# Shaping a nanobody against a HIT family protein

An arginine stood in a loop at this site, offering a positive charge, hydrogen-bond donors and a long flank for packing. Nearby, helices displayed aromatic and charged side chains. The target was a HIT family protein from Bacteroidota, and the binder a 120-residue nanobody.

Target sequence: MPVNSFDEPSCPFCKDSIPASAFMESEYFLAIYNISPILRGHSLVIPKKHIQSLFELSEKETNEFFTFSRSVTKVLIEAFKGEGYDWSIQEGKSAGQSVPHLHLHIVVRKPGDLKKDEEWYDKVRNSEREFLDTSGRTRLSDEEYLFYTDYLKHEAKRFKD

Starting nanobody: QVQLQESGGGLVQAGGSLRLSCAASGSSLSDYVLGWYRQAPGKEREFVAGIKGDDFRFYADSVKGRFTISRDNDTVYLQMNSLKPEDTAVYYCAAINVTPSRVDGEYLYWGQGTQVTVSS

All structures and rankings here came from computation, and no affinity was measured. Numbering is sequential along each chain, rather than by an antibody scheme. Each mutant was compared with the parent sequence, meaning the best design up to that point.

## 1. Positions 98 and 102

Val98→Ile and Arg102→Ser, both in CDR3, improved the modelled interface and were carried forward. Ile98 retained valine's contacts with target Phe80 and Tyr151 and also reached Lys81. Arg102 had paired with target Glu118 but crowded the positive Lys115. Serine instead hydrogen-bonded to the backbone of target Asp113, while binder Asp104 gained a salt bridge to Lys115. Better packing or reduced repulsion could explain the gain.

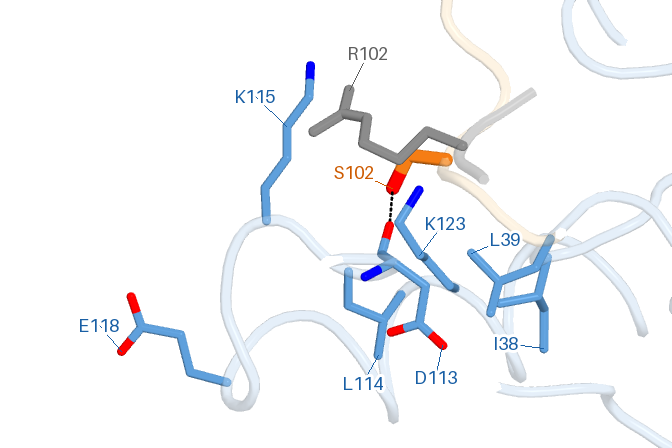
Arg102→Ser near target Asp113, Lys115 and Glu118, with the old side chain gray, the new one orange and target residues blue. These views use one predicted model apiece and draw its polar contacts as dashes; some don't hold up in repeat predictions, and the text doesn't count them.

## 2. Positions 58 and 98

With Phe58→Val and Ile98→Trp, the mutant ranked far worse. In CDR2, Phe58 had covered target Tyr151 and His154, whereas valine met only Asp150. Trp98 reached more of the target's aromatic patch, including Phe147 and Tyr148, but CDR1 lost contacts with target Lys81 and Tyr151. The large ring may have displaced its neighbours.

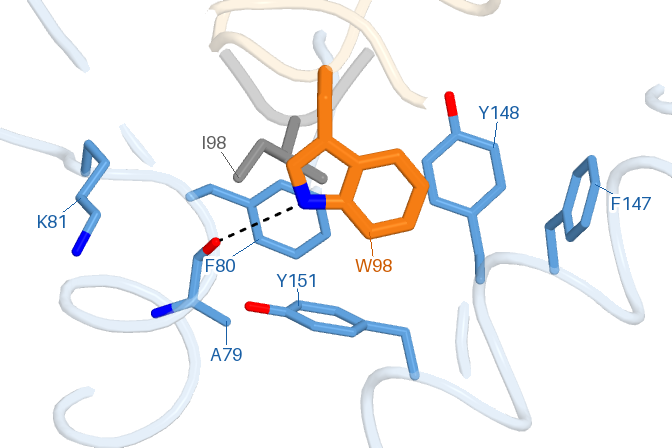
Ile98→Trp among target Phe80, Phe147, Tyr148 and Tyr151.

## 3. Positions 56 and 101

Predicted binding was reduced by Phe56→Arg and Ser101→Gly. The CDR2 phenylalanine had rested against target His154, Glu155 and Arg158. Arginine formed salt bridges with target Glu78 and Glu155, but brought positive charge beside Arg158, and binder Lys52 lost its own bridge to Glu78. In CDR3, glycine kept the backbone bond to target Arg40 but lacked serine's side-chain bond.

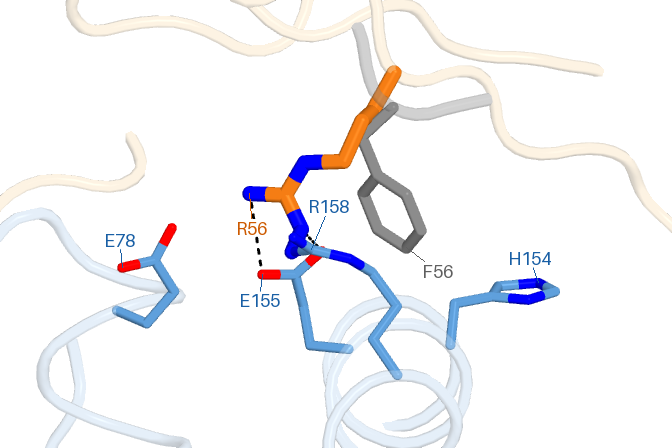
Phe56→Arg beside target Glu78, Glu155 and Arg158.

## 4. Positions 96 and 103

The CDR3 pair Ile96→Leu and Val103→Thr ranked better and entered the parent sequence. Leucine preserved contact with target Phe147 and Tyr148 and added Tyr151, perhaps because it branches farther from the backbone. Val103 had leaned on target Leu39, while threonine only grazed Ile38 and Arg40. Binder Glu106 gained a backbone hydrogen bond to Arg40, although Ile98 no longer reached target Lys81.

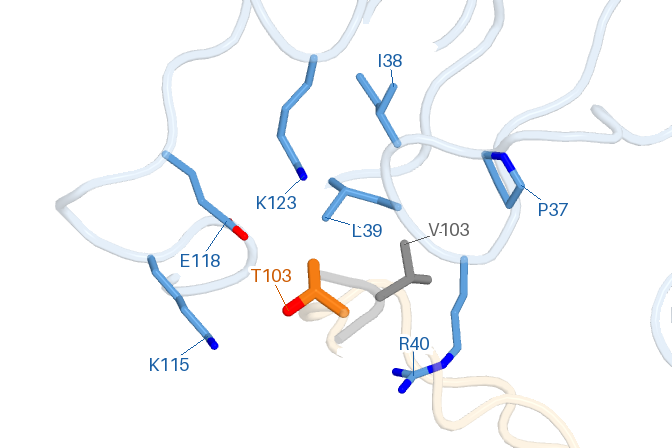
Val103→Thr near target Ile38, Leu39 and Arg40.

## 5. Positions 56 and 103

Phe56→Trp with Thr103→Val left predicted binding essentially unchanged, so the parent sequence stayed. Tryptophan spread across target His154 as well as Glu155 and Arg158, and the restored valine bonded to target Arg40 through its backbone. Binder Lys52, however, lost its salt bridge to target Glu78. Gains and losses may have cancelled.

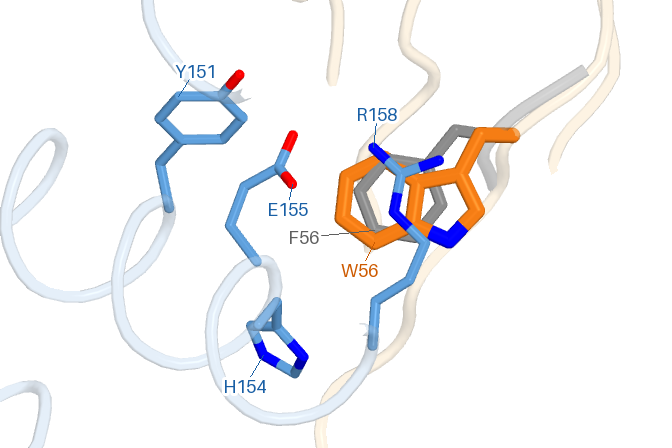
Phe56→Trp against target His154, Glu155 and Arg158.

## 6. Positions 52 and 107

The modelled interface deteriorated sharply with Lys52→Ile and Tyr107→Phe. From CDR2, lysine had formed salt bridges with target Glu78 and Glu155 and hydrogen bonds with Tyr151 and the Glu78 backbone. Isoleucine offered only nonpolar contact with Tyr151. In CDR3, Phe107 kept tyrosine's partners, target Arg40, Leu140, Glu144 and Tyr148, making the lost lysine network the likelier cause.

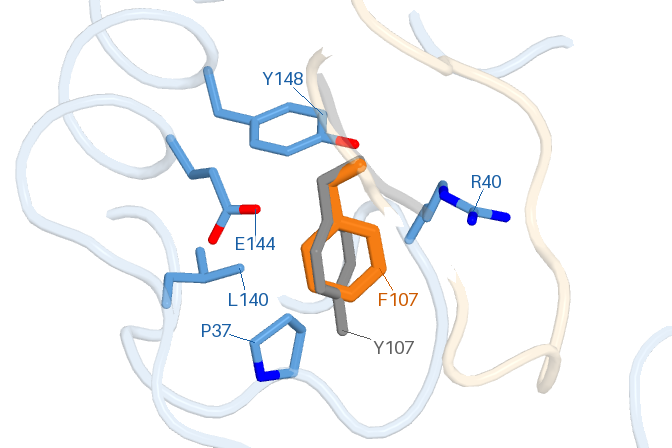
Tyr107→Phe among target Arg40, Leu140, Glu144 and Tyr148.

## 7. Positions 97 and 98

Together, Asn97→Tyr and Ile98→Val were expected to hurt binding. Asn97 had lain along target Arg40 and bonded through its backbone to Tyr148, but tyrosine found no stable partner. The shorter Val98 held target Phe80 and let go of Tyr151. Binder Thr99 also lost its hydrogen bond to Arg40, suggesting that this stretch of CDR3 had loosened.

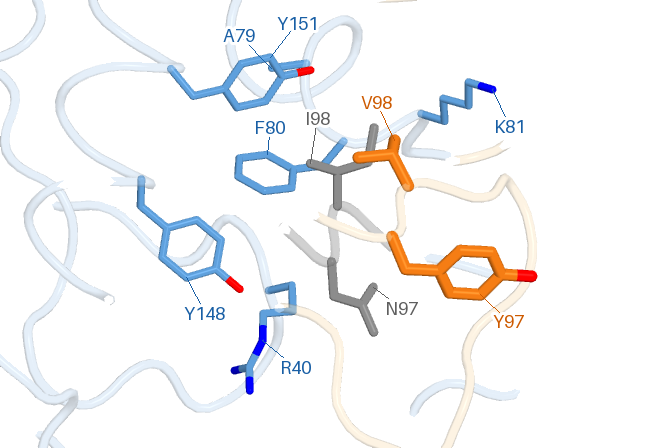
Asn97→Tyr and Ile98→Val near target Arg40, Phe80, Tyr148 and Tyr151.

## 8. Positions 59, 98 and 108

A mutant carrying Tyr59→Arg, Ile98→Arg and Leu108→Phe was predicted to bind much more weakly. Position 59 in CDR2 merely brushed target His154 with either side chain. In CDR3, Phe108 added target Glu143 to leucine's contacts with Glu144 and Phe147. Arg98 gained hydrogen bonds but abandoned target Phe80 and approached the positive Lys81, while binder Lys52 lost hold of target Glu78. Charge probably suited this aromatic patch poorly.

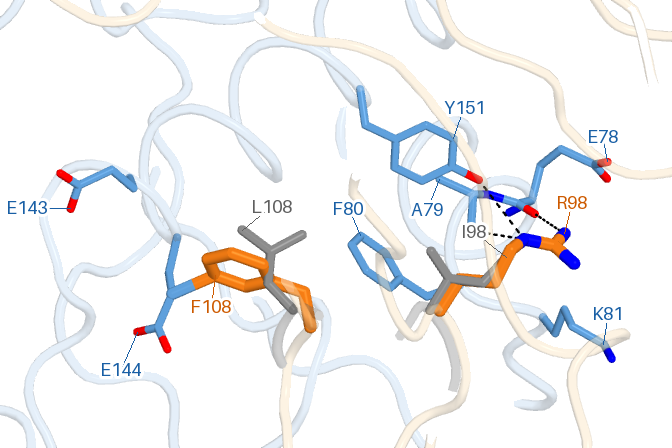
Ile98→Arg and Leu108→Phe with target Glu78, Phe80, Lys81, Glu143 and Glu144.

## 9. Positions 98, 99 and 108

Ile98→Lys, Thr99→Phe and Leu108→Phe ranked far worse. The complex could not be modelled reliably, so no new contacts could be read. Plausibly, lysine disrupted isoleucine's packing with target Phe80 and Tyr151, and Phe99 lacked the hydroxyl with which threonine had engaged target Arg40.

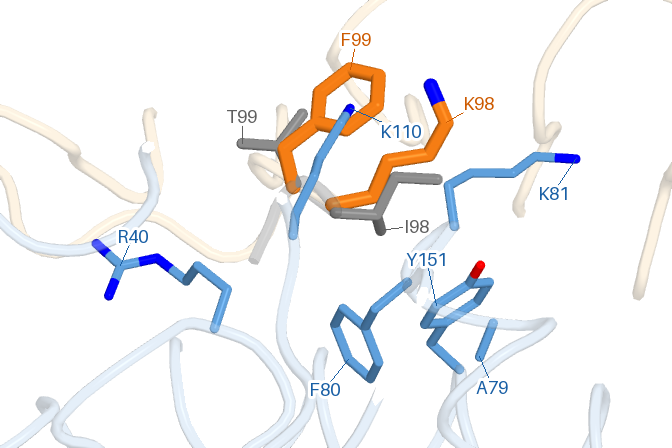
Ile98→Lys and Thr99→Phe near target Arg40, Phe80 and Tyr151.

## 10. Positions 33, 100 and 107

Predicted binding fell steeply with Val33→Leu, Pro100→Ser and Tyr107→Trp. Both enlarged residues extended their contacts: Leu33 in CDR1 added target Phe147 to Tyr151, and Trp107 added target Pro37. Ser100 traded proline's packing against target Val108 and Lys110 for a backbone bond to Arg40, while binder Thr99 lost its bond to that arginine. Removing the rigid proline may have unsettled CDR3.

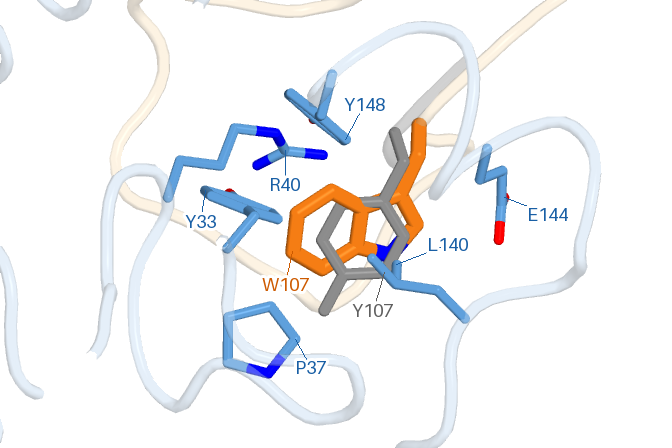
Tyr107→Trp beside target Pro37, Arg40, Leu140 and Tyr148.

## 11. Positions 52 and 102

Lys52→Trp and Ser102→Tyr made the modelled interface much poorer. Tyr102 reproduced serine's backbone bond to target Asp113 and its contact with Lys115. Trp52 settled against target Lys81, giving up lysine's links to Glu78, Tyr151 and Glu155. This again suggested that the acidic pair needed a positive partner.

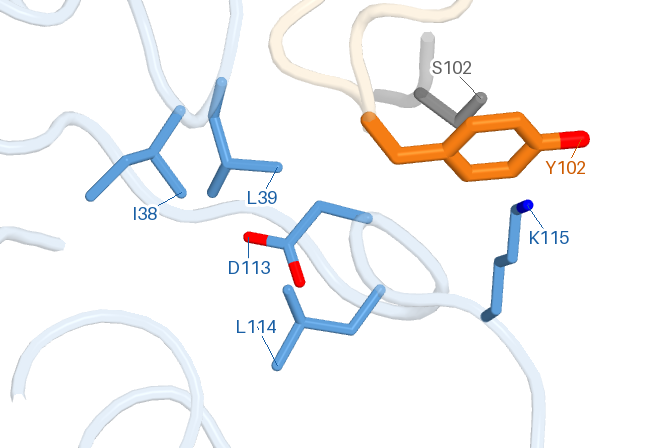
Ser102→Tyr near target Asp113 and Lys115.

## 12. Positions 102 and 104

After Ser102→Glu and Asp104→Tyr, the ranking was about the same, and neither change was kept. Glu102 preserved the backbone bond to target Asp113 and gained a salt bridge with Lys123. Farther along CDR3, Tyr104 surrendered aspartate's bridge to target Lys115 and found no lasting replacement. The new ion pair may have offset the lost one.

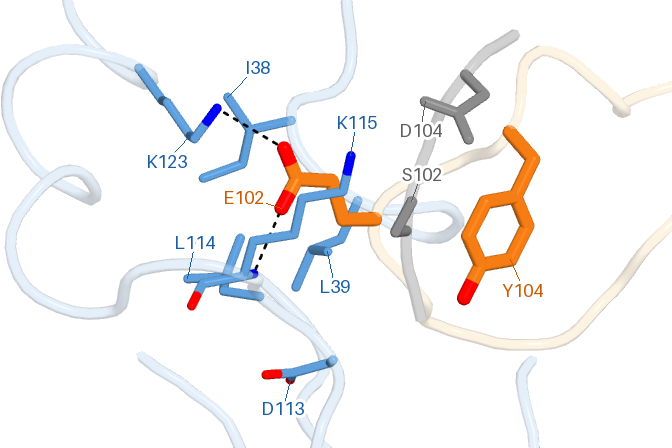
Ser102→Glu and Asp104→Tyr near target Asp113, Lys115 and Lys123.

## 13. Positions 52, 96 and 101

Combining Lys52→Ile, Leu96→Tyr and Ser101→Asn greatly reduced predicted binding. Ile52 again lacked lysine's polar network. Tyr96 touched target Phe147 but lost leucine's contacts with Tyr148 and Tyr151, and framework residues Tyr37 and Phe47 also lost contacts. Asn101 hydrogen-bonded to target Lys110, where serine had made only glancing contacts nearby, but this apparently could not compensate.

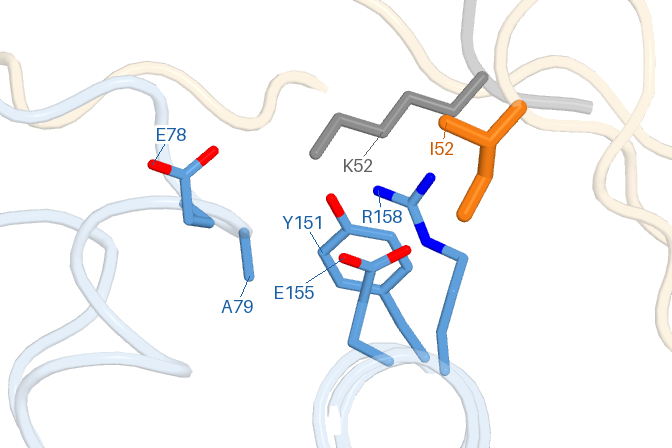
Lys52→Ile near target Glu78, Tyr151 and Glu155.

## 14. Positions 52, 56 and 99

With Lys52→Arg, Phe56→Trp and Thr99→Ser, the nanobody was predicted to bind more tightly, and all three changes were retained. Arginine preserved lysine's salt bridges and hydrogen bonds, while tryptophan again added target His154. Ser99 bonded to target Lys110 and engaged Arg40 through its backbone, where threonine had used its side chain. Unlike in mutant 5, Trp56 coexisted with the bridge from position 52 to target Glu78, a possible reason for the gain.

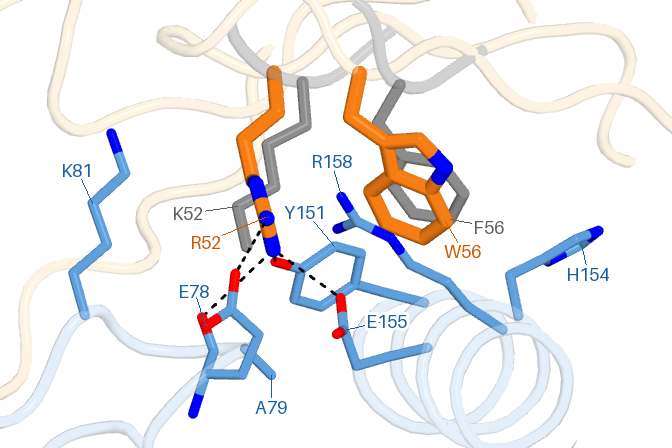
Lys52→Arg and Phe56→Trp near target Glu78, His154, Glu155 and Arg158.

## 15. Positions 97, 102 and 107

Asn97→Asp, Ser102→Arg and Tyr107→Trp caused a large deterioration in the modelled interface. Asp97 added a salt bridge to target Arg40, and Trp107 additionally reached target Pro37 and Leu39. Arg102, however, lost serine's bonds to target Asp113 and Glu118 and placed its charge near Arg40. Binder Ser99 lost its bonds to target Arg40 and Lys110, so crowding around the arginine may have outweighed the additions.

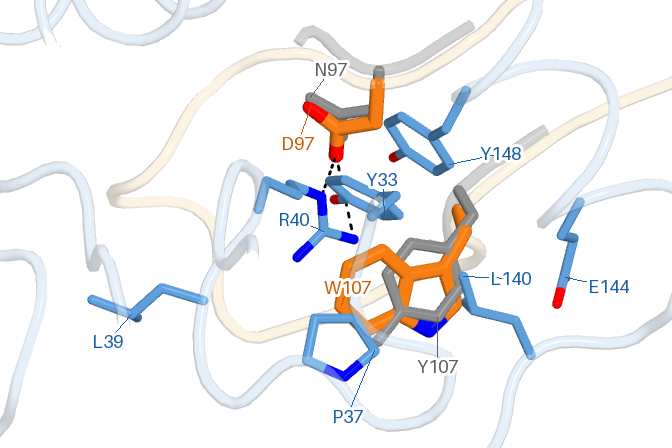
Asn97→Asp and Tyr107→Trp around target Pro37, Leu39, Arg40 and Tyr148.

## What the predictions favored

Mutant 14 was the best design, ranking far above the start with a confidently predicted interface.

Final nanobody: QVQLQESGGGLVQAGGSLRLSCAASGSSLSDYVLGWYRQAPGKEREFVAGIRGDDWRFYADSVKGRFTISRDNDTVYLQMNSLKPEDTAVYYCAALNISPSSTDGEYLYWGQGTQVTVSS

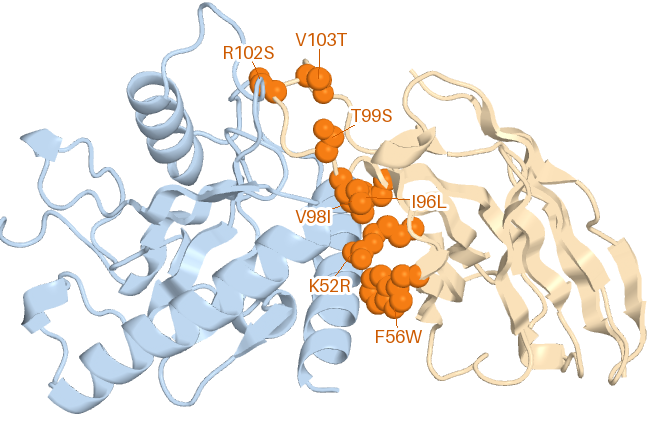
The final complex, with the target pale blue, the binder pale orange and side chains differing from the start as orange spheres.

Because changes came in groups, individual preferences remained inferences. The predictions favored medium-sized aliphatic residues, binder Leu96 and Ile98, against the patch formed by target Phe80, Phe147, Tyr148 and Tyr151. In CDR2, they favored a positive side chain at 52 for target Glu78 and Glu155, with aromatic rings at 56 and 58 along the adjacent helix.

Around target Arg40, the favored CDR3 kept Asn97, Pro100 and Tyr107 for packing, and small polar residues at 99 and 101–103, where backbone hydrogen bonds were prominent. The choices to avoid, judging by these models, were a nonpolar residue at 52, a large or charged one at 98, arginine at 102, and tryptophan at 107.